# Shaping a nanobody against a bacterial anti-sigma factor antagonist

The target is an anti-sigma factor antagonist from bacteria, and the binder is a nanobody, numbered sequentially rather than by an antibody scheme. Every structure and outcome here is computed, with no measurements behind it.

Target sequence: MKIKSRIDESIAILEIEGSLSSEEKLIFEKEINQYVEKKLNLVLDLSKVTFIDSTTLGSLVKYYSIYRKENKHILMASINRQIYDVFQLTGIAKQIQIFDSTQKAIDFIRGS

Starting nanobody: EVQLVESGGGLVQAGGSLRLSCVASGITISSNILAWYRQPPGNERDWVATIFGDHTRYADSVKGRFTVSRDNAKNTLYLQMNSLEPEDTATYYCWDFNSKIWGQGTLVTVSS

In silico complex, binder last:
């Protein structure tokens, strides 16, 4: 798993590549926690994510709760159908907004 | 080596209650996405409920009447079914997302 991160005018953008599995959980959480501490809105670009398991999906739900309590956004961009089906099965698709592209998620945060 | 064994099905009058159990082995249910499905006679399997950590989600047809829960110490998933209707007649299956394993099923018959 690779994570590329950047900040675009107070929005953190994480490009994640590969599988989000339990072996990758610590790396994934370490990266997100730094932006939680900075109180930045977060966009996760999942365009290169091929798989997610229950443990890592649990981490996403935890961060959604943290962001909601802080009145901040955590948004998903560019997920494939397989990952979207998991989000529907668990009900996560109703809680976390999903966008066609990272730019559309950024535009949403800024009120475009 | 993942096994799921459902039990608790039977014949019940409309308006009655049943609790189904699903005992798991080869997985730890506390971190997994687990679901109940049902297959009415002559029909396809329909999703009933999902549990994932502390999150639960229900099909509209059972919302308010069915409750999914788990006992981590017994590695057991439960489905509490109240206010049963004849349309709830089906074979009920538990399912694990990560392994894609189904149980053998338990038959619930609701008589009018």

The starting design sits against a largely helical surface. Its Ile33 in CDR1 and Phe52 in CDR2 lie against the target's Ser54, Leu57 and Thr90, while its Trp47 and Trp95 rest on the target's Leu89. Each variant is compared with the baseline, the best design up to that point.

## Do histidines in place of Phe52 and Arg57 help or harm binding?

Result: They harm predicted binding, and no reliable pose emerges. These CDR2 swaps remove a greasy ring from the target's Leu57 and Thr90 and an arginine that hydrogen-bonds to its Gln88 backbone. Either could be responsible.

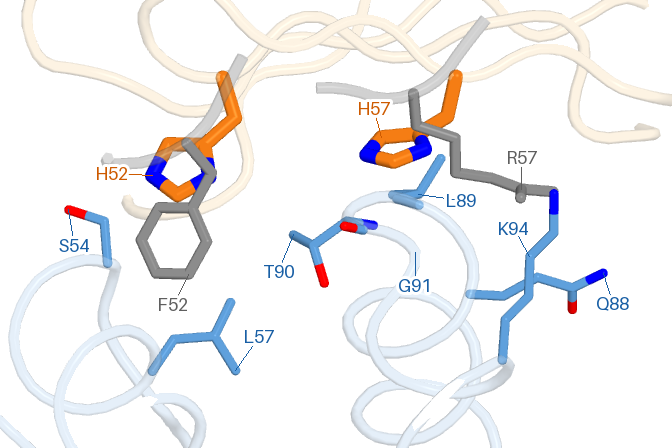
Histidines replace Phe52 and Arg57 near the target's Leu57, Gln88 and Thr90, with old side chains gray, new ones orange and target residues blue. Here and below, any dashes link polar atoms that lie close in one sampled model; the text goes by what most predictions agree on, which may be fewer bonds.

## Glutamine in place of Ile33, serine in place of Phe52: keep or toss?

Result: Toss; predicted binding worsens, with no convincing placement. Both original side chains cover the target's Leu57 and Thr90, which polar replacements probably suit less well.

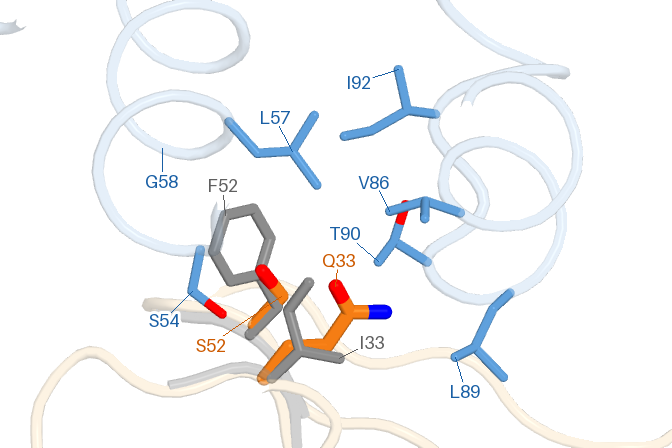
Glutamine and serine replace Ile33 and Phe52, overlaid near the target's Ser54, Leu57 and Thr90.

## Would asparagine in place of Ser31 and glycine in place of Asn32 hurt?

Result: No, they should help greatly, and this becomes the baseline. Both original CDR1 residues only graze the target's Ser54, but Asn31 makes a backbone hydrogen bond to it. The binder's Phe97 gains the target's Gln82 and Leu89, while Phe52 loses Gly58. Glycine's flexibility may let the loop settle, though neither swap is tested alone.

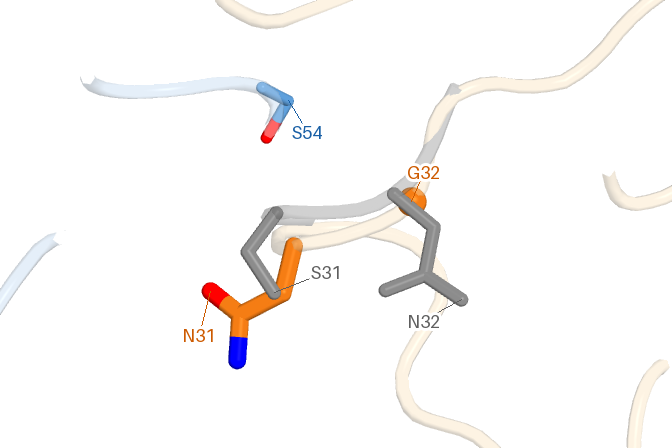
Asparagine and glycine replace Ser31 and Asn32, overlaid beside the target's Ser54.

## Do threonine in place of Gly53 and leucine in place of Arg57 improve binding?

Result: Yes, predicted binding goes up, and both CDR2 swaps carry forward. Gly53 only brushes the target, and Thr53 finds no lasting contact. Arg57 bonds to the target's Leu89 backbone but sits near the like-charged Lys94. Leucine instead nestles against the target's Val61, Tyr64, Ile92 and Gln95, a mostly hydrophobic patch.

The pose shifts too. The binder's Tyr37 takes over from Thr50 in bonding to the Leu89 backbone, and Asn31 loses its hydrogen bond.

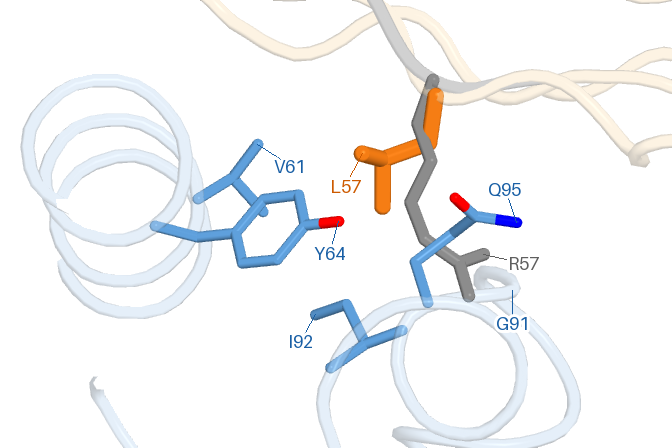
Leucine replaces Arg57, overlaid near the target's Val61, Tyr64, Ile92 and Gln95.

## Do phenylalanine in place of His55 and serine in place of Phe97 raise binding?

Result: They don't; predicted binding falls sharply. In CDR2, Phe55 touches the target's Val61 just as histidine does. In CDR3, Phe97 covers the target's Ser54, Leu57, Val86 and Thr90, whereas serine holds nothing steadily, making it the likelier cause.

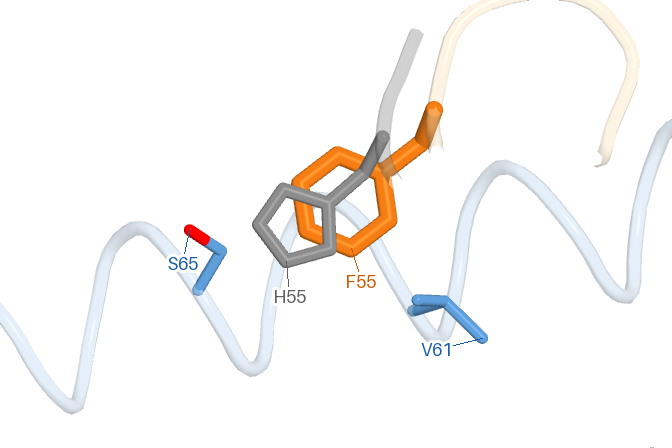
Phenylalanine replaces His55 near the target's Val61 and Ser65.

## Does tryptophan in place of Phe97 help or harm?

Result: It harms modelled binding. Of phenylalanine's partners on the target, tryptophan keeps only Val86. The larger ring probably cannot lie in the same space.

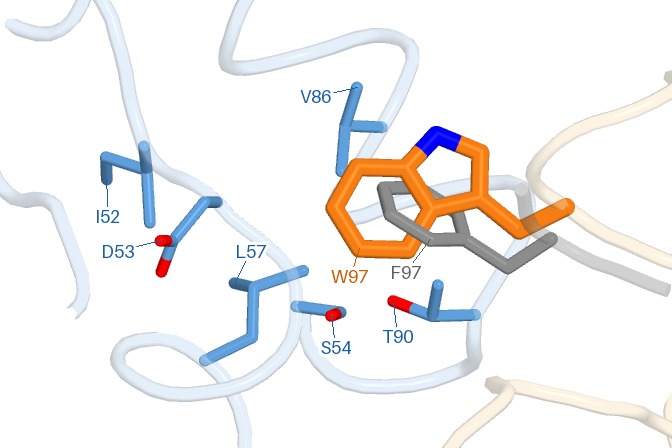
Tryptophan replaces Phe97 near the target's Ser54, Leu57, Val86 and Thr90.

## Arginine in place of Leu57, serine in place of Phe97: keep or toss?

Result: Toss; predicted binding is far worse, and the pose becomes uncertain. The binder gives up two hydrophobic contacts at once, around the target's Val61 and Val86, so their costs cannot be separated here.

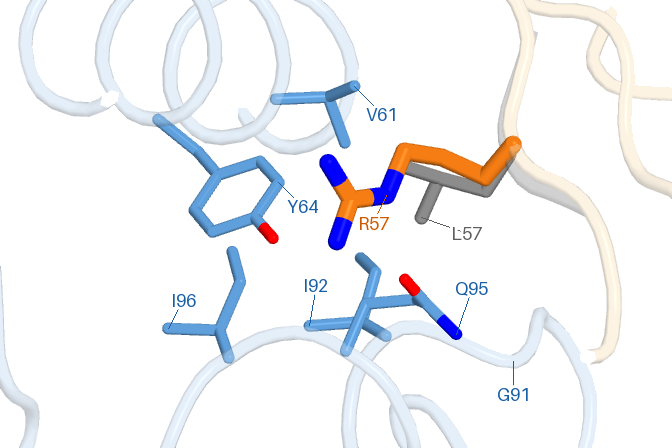
Arginine replaces the binder's Leu57, overlaid near the target's Val61, Tyr64 and Ile92.

## Would aspartate in place of Thr50 hurt?

Result: Yes, it is predicted to hurt badly, leaving no dependable pose. This CDR2 threonine lies against the target's Thr90 and hydrogen-bonds to its backbone. Aspartate probably buries a negative charge there with nothing to balance it.

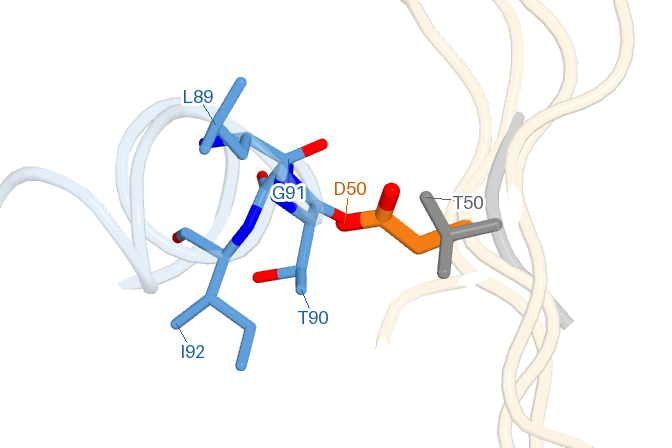
Aspartate replaces Thr50, overlaid near the target's Leu89, Thr90 and Gly91.

## Do tyrosine in place of His55 and serine in place of Phe97 improve binding?

Result: No, the variant is expected to bind far worse. Tyr55 reaches beyond the target's Val61 to Lys62 and Ser65, but Ser97 again has no stable partner. The binder's Tyr58 and Lys63 also lose hydrogen bonds to the target's Gln95. Any benefit from tyrosine is outweighed.

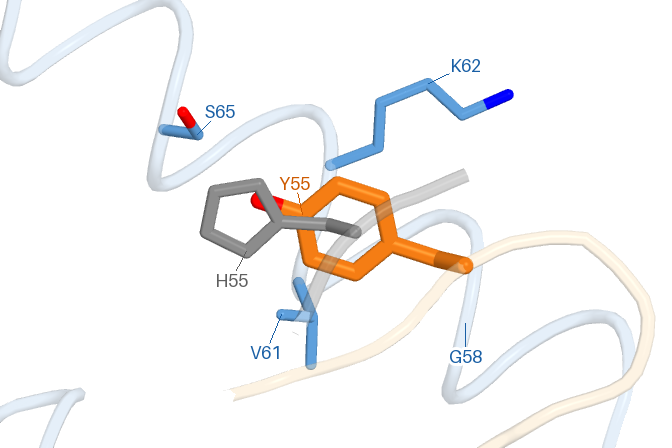
Tyrosine replaces His55 near the target's Val61, Lys62 and Ser65.

## Do isoleucine in place of Leu57 and phenylalanine in place of Tyr58 raise binding?

Result: They don't; they lower it in the prediction. Phe58 preserves the backbone hydrogen bond to the target's Gln95, although the binder's Lys63 loses its own bond there. Ile57 gains the target's Gly91 but lets go of Val61 and Tyr64, suggesting that where the side chain branches matters.

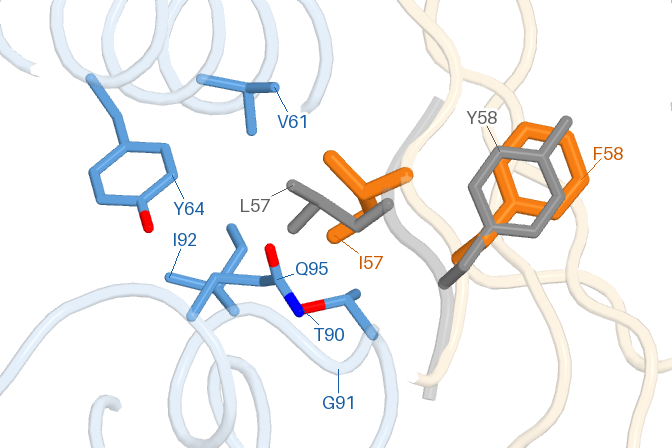
Isoleucine and phenylalanine replace the binder's Leu57 and Tyr58 near the target's Val61, Tyr64 and Gln95.

## Does tyrosine in place of Phe52 help or harm?

Result: It harms predicted binding. Both rings contact the target's Leu57, Gly58, Val61 and Ile92, but tyrosine trades packing against Thr90 for a hydrogen bond to its backbone. That bond may not repay the cost of burying a hydroxyl.

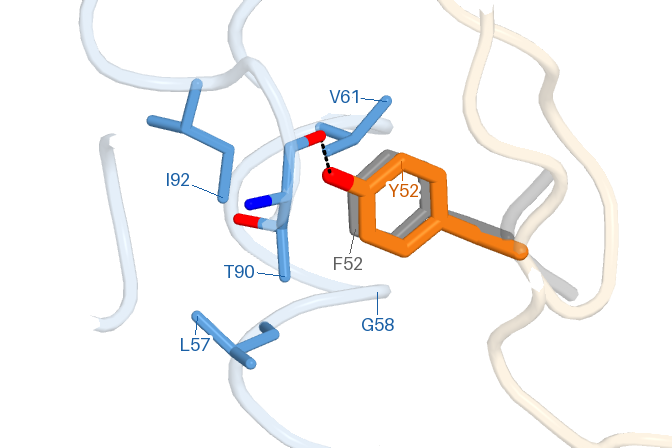
Tyrosine replaces Phe52 among the target's Leu57, Val61, Thr90 and Ile92.

## Valine in place of Leu57, leucine in place of Trp95: keep or toss?

Result: Toss; computed binding drops steeply, and no trustworthy pose remains. Valine may be too short for the target's Val61 and Tyr64, while the CDR3 swap removes a broad ring from its Leu89. Both could contribute.

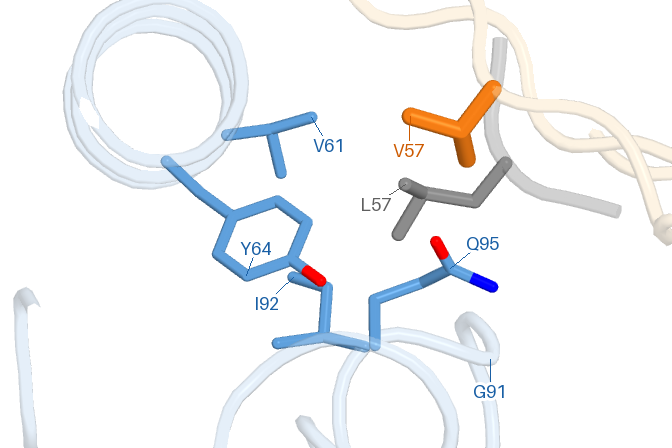
Valine replaces the binder's Leu57 near the target's Val61, Tyr64 and Ile92.

## Would arginine in place of Leu57 hurt on its own?

Result: Yes, it is predicted to hurt severely, with no credible pose. With Thr53 retained, this isolates leucine's importance to the baseline. A long, charged side chain seems ill suited to the target's Val61, Tyr64 and Ile92.

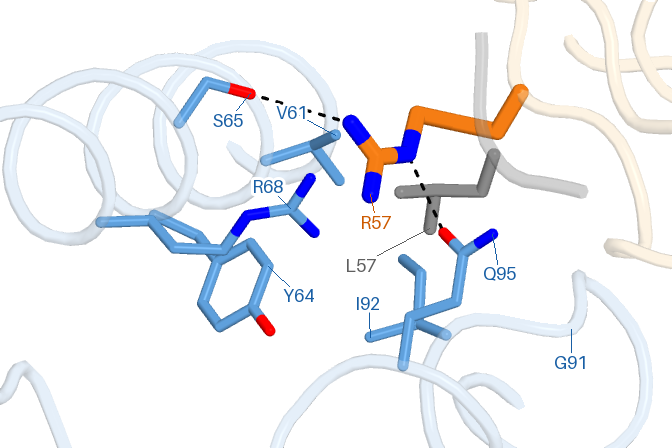
Arginine replaces the binder's Leu57 near the target's Val61, Tyr64, Arg68 and Ile92.

## Does leucine in place of Phe52 improve binding?

Result: No, modelled binding is much weaker. Leucine keeps the target's Leu57 but loses Gly58, Val61, Thr90 and Ile92. New hydrogen bonds from the binder's Trp47 and Thr53 do not compensate. This spot appears to need a ring's breadth as well as its greasiness.

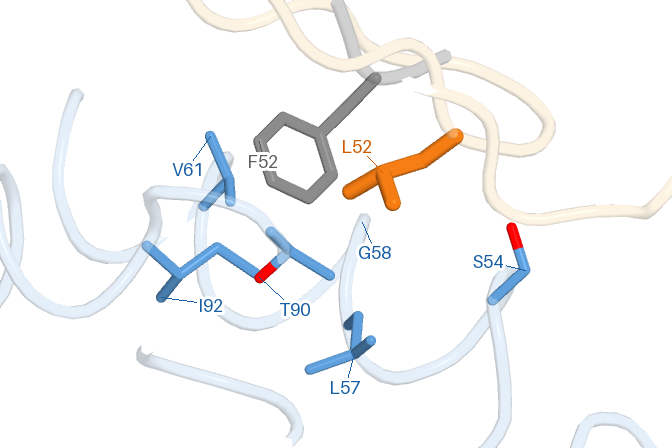
Leucine replaces Phe52 near the target's Leu57, Gly58, Val61 and Ile92.

## Does glutamate in place of His55 raise binding?

Result: It does in the prediction, giving a new baseline. Histidine touches only the target's Val61. Glutamate keeps that contact, lies along Lys62 and hydrogen-bonds to Ser65. The lysine's positive charge may also favor an acidic neighbor.

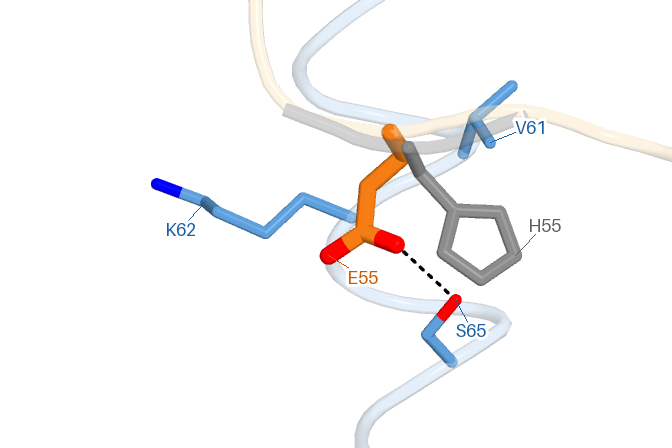
Glutamate replaces His55 beside the target's Val61, Lys62 and Ser65.

## Does leucine in place of Phe97 help or harm?

Result: Neither, really; predicted binding is about level, so Phe97 stays. Leucine loses the target's Ser54 and Leu57 but holds Val86 and Thr90, and the binder's Trp47 gains a bond to the Thr90 backbone. Covering both Val86 and Thr90, which tryptophan fails to do, may be enough.

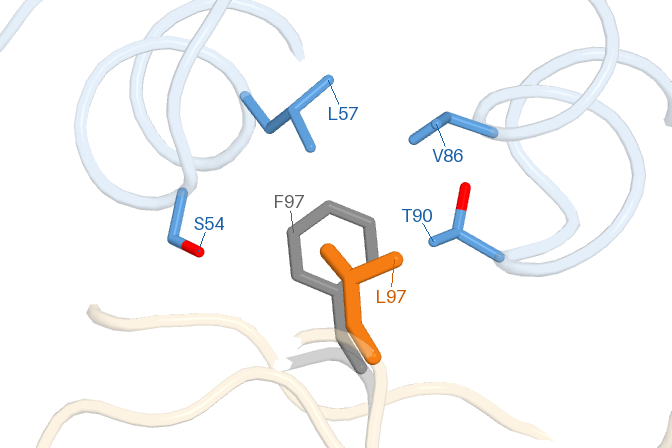
Leucine replaces Phe97 near the target's Ser54, Leu57, Val86 and Thr90.

## Tyrosine in place of Phe52, aspartate in place of Leu57: keep or toss?

Result: Toss; predicted binding worsens greatly. Tyr52 retains phenylalanine's contacts here. Asp57 hydrogen-bonds to the target's Gln95 but abandons Tyr64 and Ile92, and a new salt bridge from the binder's Asp54 to the target's Lys25 is no rescue. Charge on the hydrophobic patch is a likely problem, though tyrosine alone also fared worse earlier.

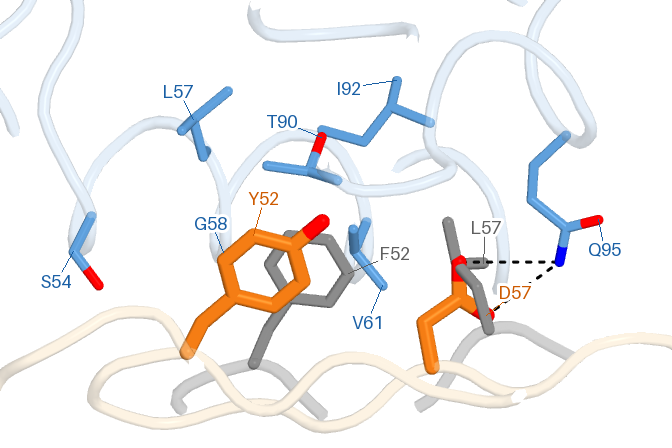
Tyrosine and aspartate replace the binder's Phe52 and Leu57 near the target's Val61, Thr90, Ile92 and Gln95.

## What this target wants

The best design carries Asn31, Gly32, Thr53, Glu55 and Leu57. It is predicted to bind far better than the start, with a confidently modelled interface.

Final nanobody: EVQLVESGGGLVQAGGSLRLSCVASGITISNGILAWYRQPPGNERDWVATIFTDETLYADSVKGRFTVSRDNAKNTLYLQMNSLEPEDTATYYCWDFNSKIWGQGTLVTVSS

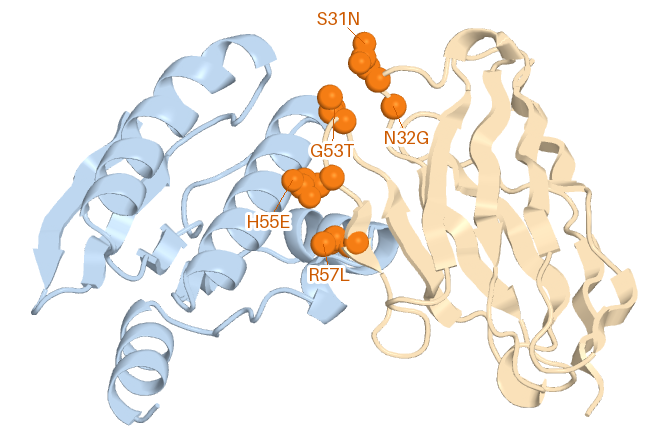
The final complex shows the target in pale blue, the binder in pale orange and the side chains changed from the start as orange spheres.

The predictions favor a hydrophobic center. That means phenylalanine at binder position 52, over the target's Leu57, Val61 and Ile92, and leucine at binder position 57, against Val61, Tyr64 and Ile92. Position 97 takes phenylalanine or leucine to cover the target's Val86 and Thr90. The binder's Ile33, Trp47 and Trp95 add packing, though none is tested alone.

Polar groups are favored where they have partners: Thr50 at the target's Thr90 backbone, and Glu55 by its Lys62 and Ser65. In CDR1, Asn31 and Gly32 are favored as a pair, although the final contacts do not explain why.

The predictions argue against aspartate at binder position 50, charge at 57, tyrosine or leucine at 52, and tryptophan or probably serine at 97. On this surface, an extra hydrogen bond seldom seems worth lost hydrophobic packing.